# A nanobody meets an ArsR family regulator

The target is a bacterial transcriptional regulator of the ArsR family, and the binder is a 112-residue nanobody.

Target sequence: MSKEEKIMTLHPQGKAGVNILKRRYDFIKDFFLKIVQEHGTITFEKLGDMAVDQLTESFDGKVLWYIVTVKLDLEVRGIIERIPKTSPHQLRMKN

Starting nanobody: EVQLVESGGGLVQAGGSLRLSCVASGITRPLVFAAWYRQPPGNERDWVATIFGSDTTYADSVKGRFTVSRDNAKNTLYLQMNSLEPEDTATYYCWDARRDIWGQGTLVTVSS

Backbone model:
Amino acid sequence: MSKEEKIMTLHPQGKAGVNILKRRYDFIKDFFLKIVQEHGTITFEKLGDMAVDQLTESFDGKVLWYIVTVKLDLEVRGIIERIPKTSPHQLRMKN
Amino acid sequence: EVQLVESGGGLVQAGGSLRLSCVASGITRPLVFAAWYRQPPGNERDWVATIFGSDTTYADSVKGRFTVSRDNAKNTLYLQMNSLEPEDTATYYCWDARRDIWGQGTLVTVSS
Repeated sequence: MSKEEKIMTLHPQGKAGVNILKRRYDFIKDFFLKIVQEHGTITFEKLGDMAVDQLTESFDGKVLWYIVTVKLDLEVRGIIERIPKTSPHQLRMKN
Repeated sequence: EVQLVESGGGLVQAGGSLRLSCVASGITRPLVFAAWYRQPPGNERDWVATIFGSDTTYADSVKGRFTVSRDNAKNTLYLQMNSLEPEDTATYYCWDARRDIWGQGTLVTVSS
């Protein structure tokens, strides 16, 4: 049984990430990528708002903290990217 | 447009205190998840302290000397720095985790 399986997230600039339960990472990542793919582009703040609104009742962690943690990881892994010179900060899938 | 502006840096003698401010403009909701980082001259940017809701956490090197706080009415994050040491010399940056944006920094120089 792998319910205590963990993943070390990546952090920008080679800083230490955090070691979190893989099931929580996967849940947040799946949500994150679904929203980015559905919108094409979306501000990070709006994605975070949607996550809090939709996941707070069903997710067994602090949604906003995980959204931020996973976002940094996905950027370092090259799965999502920040659109240059946008304010507010916008995200899209990286090709 | 959302912007963060740090202030309150300067030259201080070892053992002294400074209070840094980070004012956020262009936001409609408070700085609920934010942090302070610092970059010593010629070095990488290091984490100092985080505030998430009412919870605060600190790097080991600053515990007991630095306090992070927030004034939601002024959209301002603070860093109270006491018992400053020459090793605290750095440019201090605030980071708004909610929006993943950084300020431009404020320089703190601690002389022996």

Numbering is sequential along each chain, with no antibody scheme. At the site, the target's helices present hydrophobic Phe44, Leu64, Trp65, Val68 and Leu72 alongside charged Glu45, Asp49 and Lys71. Its loops add Gln13, Lys15, Lys62 and His89.

All structures and outcomes here are computed predictions, not measurements. Each variant is built from and compared with the best design so far, called the reference.

## Charged contacts across the CDRs

In CDR2, the binder's Asp55 forms a salt bridge with target Lys62. Does predicted binding get worse or better with Asp55→Gly? Much worse. The nanobody has no reliable placement, perhaps because glycine removes the charge and loosens the loop.

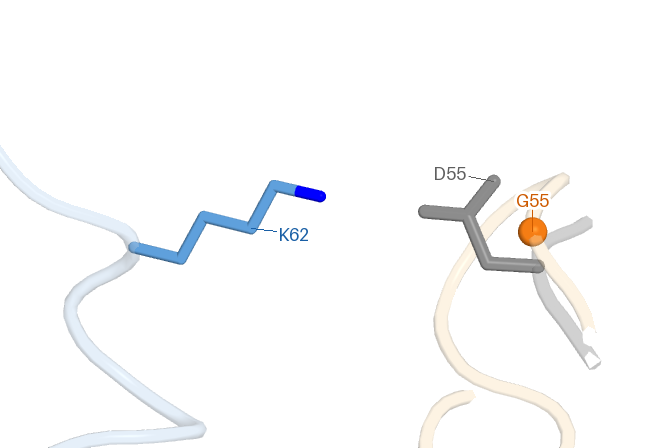
Asp55→Gly beside target Lys62, with the old side chain in gray, the new residue in orange and the target in blue. In every panel, a dashed line is a polar contact in that particular model; the text follows the consensus of the predictions, so the two can differ.

The next variant pairs Arg29→Lys in CDR1 with Asp100→Trp in CDR3. Arg29 bridges to target Asp49. Asp100 touches target Phe44 and His89, bridges to Lys71, makes a backbone hydrogen bond to Arg82 and lies near Glu75. Would this variant bind weaker or stronger? Stronger, the prediction says, and it becomes the reference.

Lys29 keeps the bridge, while Trp100 lies against target Phe44, Val68, Lys71, Leu72 and His89, although binder residues 95, 97 and 99 give up some contact. Covering hydrophobic surface and removing repulsion from Glu75 may help, but the two edits are not separated.

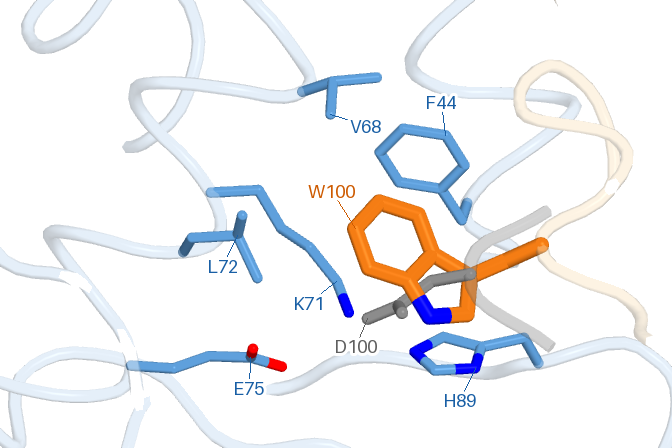
Asp100→Trp among target Phe44, Val68, Lys71, Leu72, Glu75 and His89.

## The hydrophobic surface around target Val68

The binder's Phe33, in CDR1, rests on target Leu64, Trp65 and Val68, while its Ala97, in CDR3, grazes target Phe44 and Val68. Does Phe33→Tyr with Ala97→Arg reduce predicted affinity? Yes, sharply. No convincing complex forms. Arginine may be too bulky here, though either edit could be responsible.

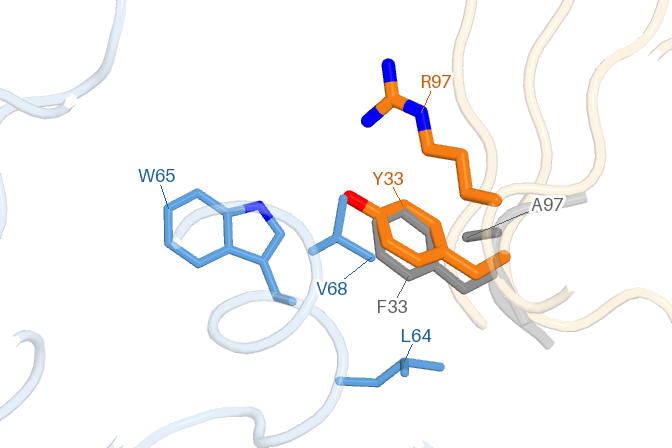
Phe33→Tyr and Ala97→Arg with target Leu64, Trp65 and Val68.

Would Trp100→Gln, replacing the ring that reaches target Val68 and Leu72, make the binder better? Probably not; it looks worse. Glutamine hydrogen-bonds to target Lys71 but misses both hydrophobic residues, and the binder's Asp55 and Arg98 lose their salt bridges. The new bond seems a poor trade.

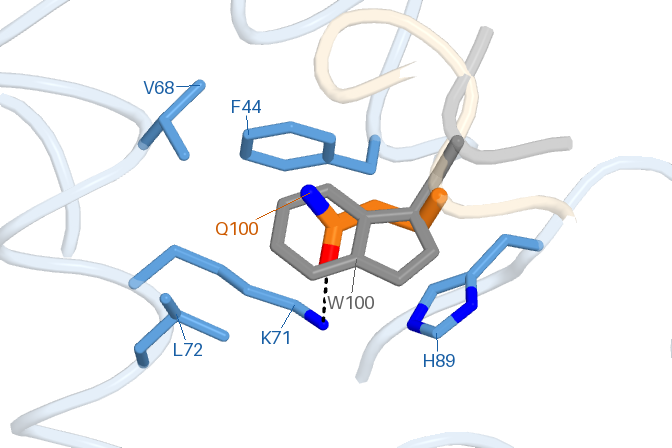
Trp100→Gln with target Phe44, Val68, Lys71, Leu72 and His89.

The binder's Phe52, in CDR2, covers target Lys62, Leu64 and Trp65, and its Trp95, in CDR3, meets target Val68. Is Phe52→Thr with Trp95→Ile worth it? Probably not; binding is predicted to fall steeply. The placement becomes uncertain, suggesting that at least one ring supplies important packing.

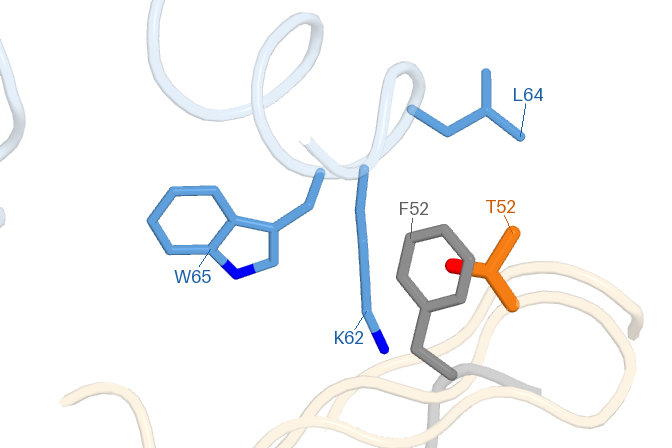
Phe52→Thr with target Lys62, Leu64 and Trp65.

Ala97→Val enlarges a side chain at the edge of target Phe44 and Val68, while Trp100→Tyr shrinks the ring lying on them. Does modelled binding get worse or better? Far worse, with no dependable fit. Crowding by valine and reduced coverage by tyrosine are both plausible causes.

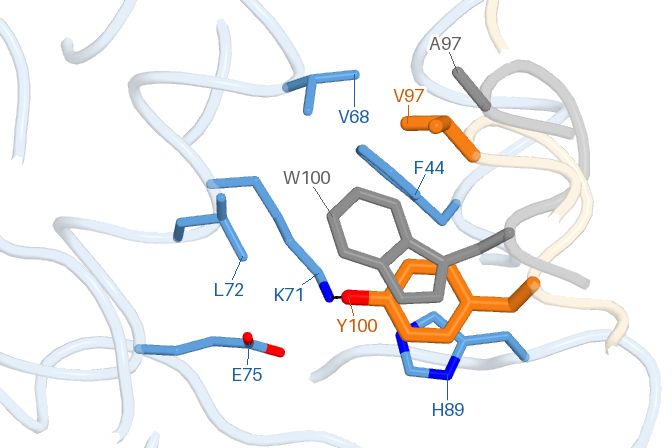
Trp100→Tyr and Ala97→Val with target Phe44, Val68, Lys71, Leu72 and His89.

Phe33→Ser puts a small polar group where a ring meets target Leu64, Trp65 and Val68. Would it bind weaker than the reference, or stronger? Much weaker, by prediction. The complex is poorly defined, probably because serine cannot cover this hydrophobic patch.

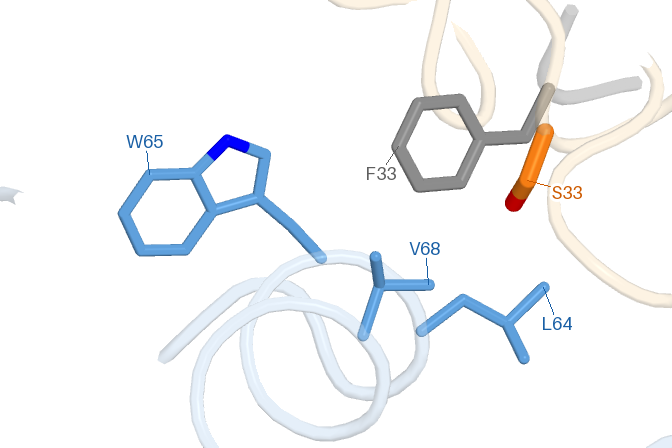
Phe33→Ser with target Leu64, Trp65 and Val68.

The binder's Trp100 touches target Lys71 as well as its hydrophobic neighbors. Does Trp100→Glu reduce computed affinity? Yes, greatly, and no clear arrangement emerges. Glutamate could in principle pair with the lysine, but that apparently cannot replace the ring.

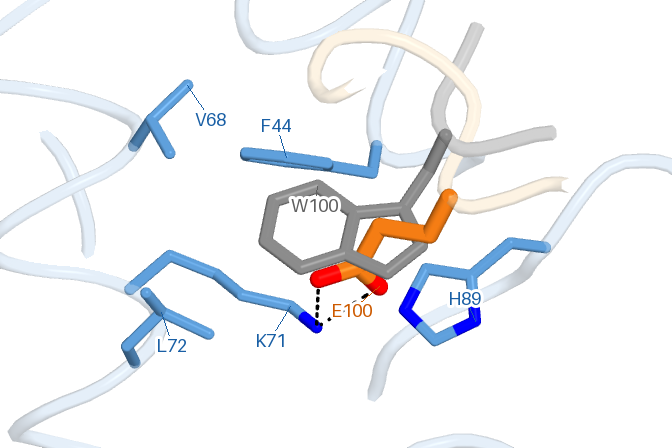
Trp100→Glu with target Phe44, Val68, Lys71, Leu72 and His89.

## Target Lys62, Glu45 and Asp49

The binder's Asp55 pairs with target Lys62, and its Arg99, in CDR3, with target Glu45. Would Asp55→Leu with Arg99→Lys make the binder better? Probably not; it looks far worse. Lys99 preserves its salt bridge, while Leu55 finds no lasting contact. That points toward position 55 without isolating it.

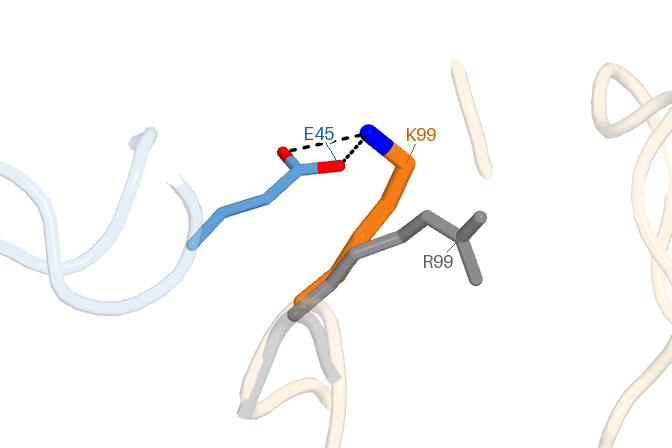
Arg99→Lys beside target Glu45.

Also in CDR3, Arg98 leans on target Glu45 and bridges to Asp49. Is Arg98→Asp worth making? Probably not; a large drop in binding is predicted. The nanobody has no settled position, plausibly because those target acids repel the new one.

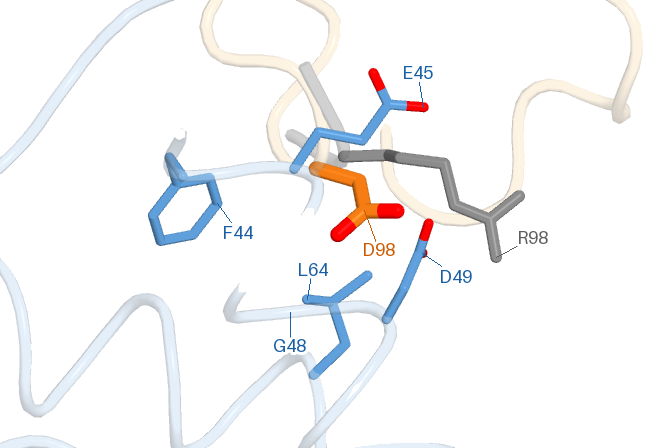
Arg98→Asp, laid onto the earlier design's pose, with target Phe44, Glu45, Gly48, Asp49 and Leu64.

Asp55→Phe and Arg98→Lys change the salt-bridge partners of target Lys62 and Asp49. Does expected binding get worse or better? Much worse, with no trustworthy placement. Lysine keeps its position's charge, so the missing acid is the likelier cause, although both edits may contribute.

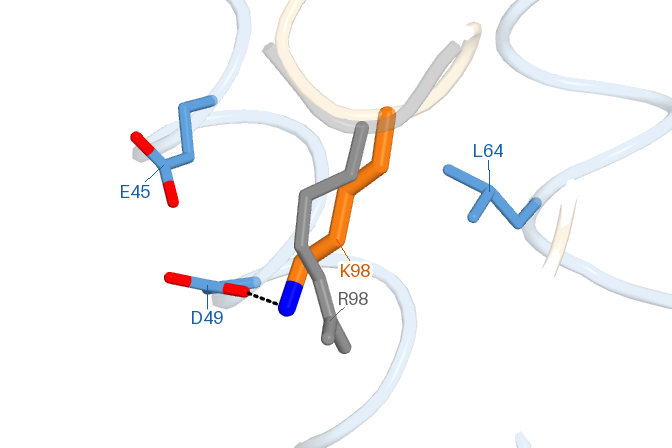
Arg98→Lys with target Glu45, Asp49 and Leu64.

## The helical face and its polar rim

Phe33→Glu brings a charge to the position facing target Leu64, Trp65 and Val68. Would it bind weaker or stronger? Far weaker, in the prediction. Glu33 reaches only Leu64, and the binder's Phe52 loses touch with target Lys62. A carboxylate seems ill suited to this nonpolar surface.

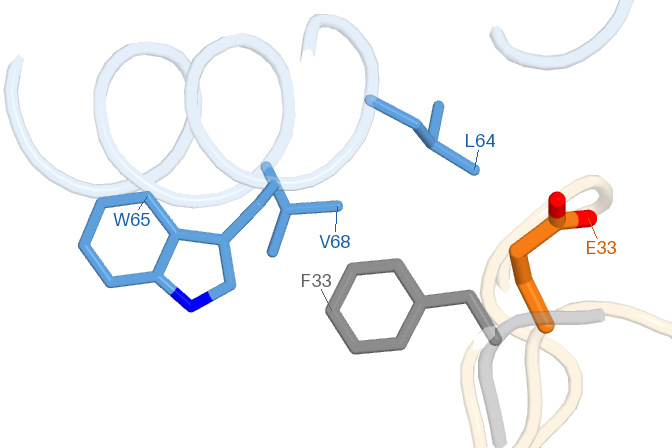
Phe33→Glu with target Leu64, Trp65 and Val68.

Arg99→His changes the partner of target Glu45, and Trp100→Ser replaces the ring on target Phe44, Val68 and Leu72. Does the pair reduce predicted affinity? Yes, severely, leaving the complex unresolved. Losing tryptophan could explain this, as earlier variants suggest, but histidine's effect is hidden.

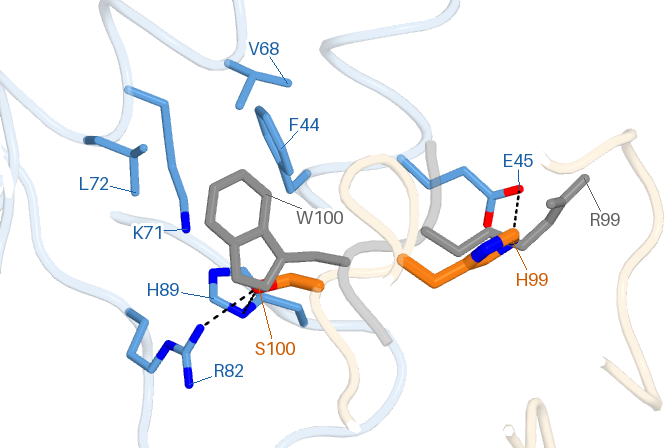
Trp100→Ser and Arg99→His with target Phe44, Glu45, Val68, Lys71, Leu72 and His89.

Would Phe33→Tyr alone, adding a hydroxyl to the ring on target Leu64, Trp65 and Val68, make the binder better? Probably, yes. Predicted binding improves, and this variant becomes the reference. Tyr33 touches the same residues, so the contacts do not explain the gain. The earlier loss with this edit now points to its companion, Ala97→Arg.

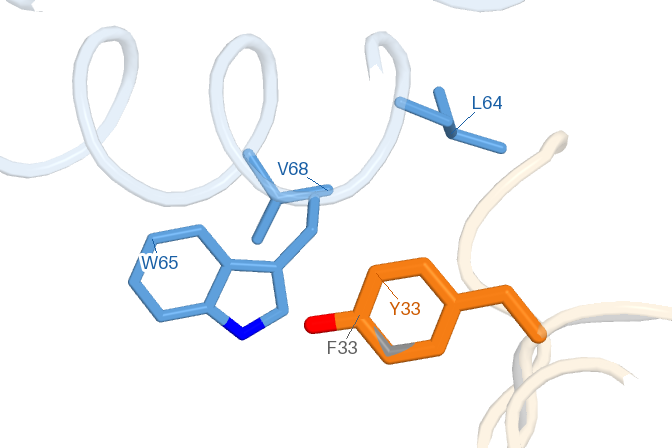
Phe33→Tyr with target Leu64, Trp65 and Val68.

Asp55→Val puts a branched hydrocarbon in place of the acid paired with target Lys62. Worth it? Probably not; binding is predicted to fall a long way. No reliable fit appears. Every replacement tried here removes the negative charge, which suggests the salt bridge matters.

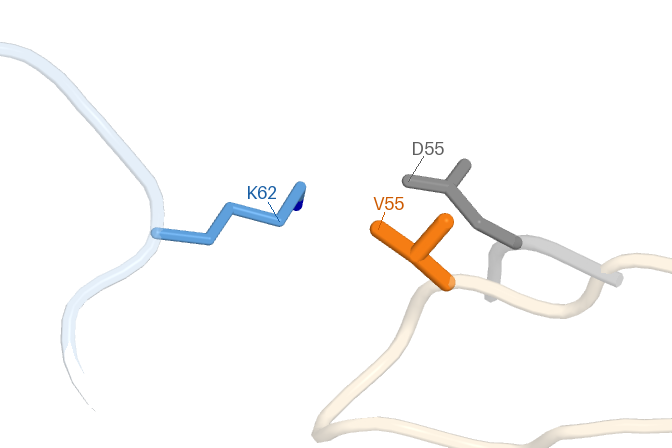
Asp55→Val beside target Lys62.

The binder's Tyr33 spans target Leu64, Trp65 and Val68. Does computed binding get worse or better with Tyr33→Val? Much worse. Valine retains only Leu64, and although hydrophobic, it is probably too short to reach the rest.

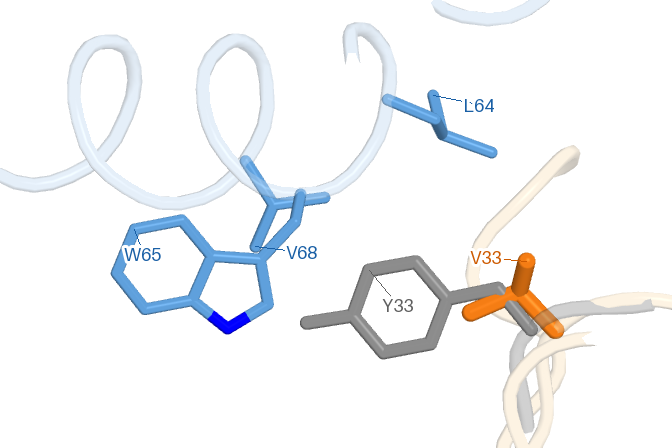
Tyr33→Val with target Leu64, Trp65 and Val68.

Arg99→His, now alone, replaces the arginine bridging to target Glu45. Would it bind weaker than the reference, or stronger? Stronger, by prediction, so the edit is carried forward. His99 rests against Glu45 and hydrogen-bonds to it, while the binder's Lys29 loses its bridge to target Asp49. The compact ring may fit better, but the contacts alone do not account for the gain.

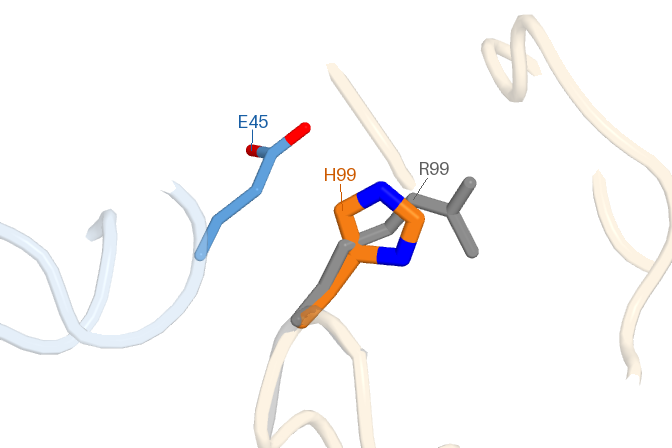
Arg99→His beside target Glu45.

The binder's Trp100 still covers target Phe44, Val68, Lys71, Leu72 and His89. Does Trp100→Met reduce modelled affinity? Yes, by a wide margin, even though the binder's Arg98 gains contact with target Glu45. Like glutamine, methionine misses Val68 and Leu72, suggesting that the ring's breadth matters.

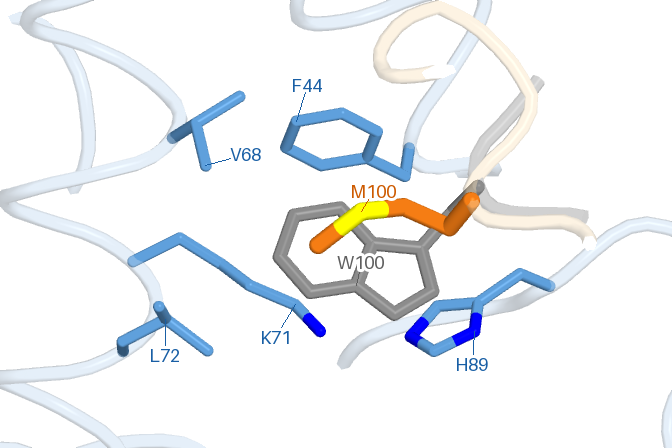
Trp100→Met with target Phe44, Val68, Lys71, Leu72 and His89.

Would Tyr33→Ile, swapping the ring on target Leu64, Trp65 and Val68 for a branched chain, make the binder better? Probably not; it looks far worse. The nanobody cannot be placed with confidence, which fits a preference for an aromatic ring here.

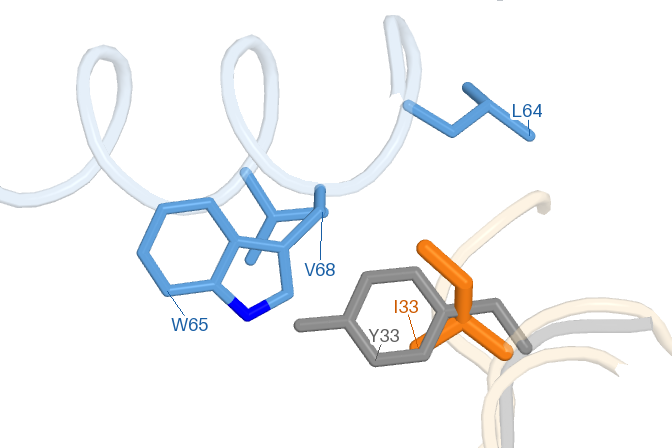
Tyr33→Ile with target Leu64, Trp65 and Val68.

## The whole interface

The best design carries Arg29→Lys, Phe33→Tyr, Arg99→His and Asp100→Trp. It is predicted to bind far better than the start, with a confidently modelled interface.

Final nanobody: EVQLVESGGGLVQAGGSLRLSCVASGITKPLVYAAWYRQPPGNERDWVATIFGSDTTYADSVKGRFTVSRDNAKNTLYLQMNSLEPEDTATYYCWDARHWIWGQGTLVTVSS

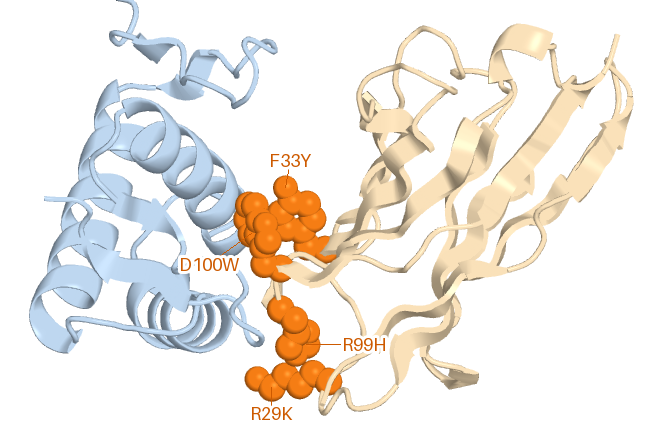
The final complex, with the target in pale blue, the binder in pale orange and side chains that differ from the start as orange spheres.

The predictions favor broad aromatic side chains on the target's hydrophobic helices. Binder position 33 wants a ring, preferably tyrosine, over target Leu64, Trp65 and Val68. Position 100 does best with tryptophan, which reaches target Val68 and Leu72. The binder's Phe52, Trp95 and small Ala97 look worth keeping, though each is changed only in paired edits.

Around that core, the predictions favor an acid at binder position 55 for target Lys62, arginine at 98 for target Glu45 and Asp49, and histidine at 99 for Glu45. The binder's framework residues Arg45 and Asp46 also contact target Lys15, but are untested. The edits to avoid are those that remove the ring at 33, shrink 100, neutralize 55, reverse the charge at 98 or, probably, add bulk at 97.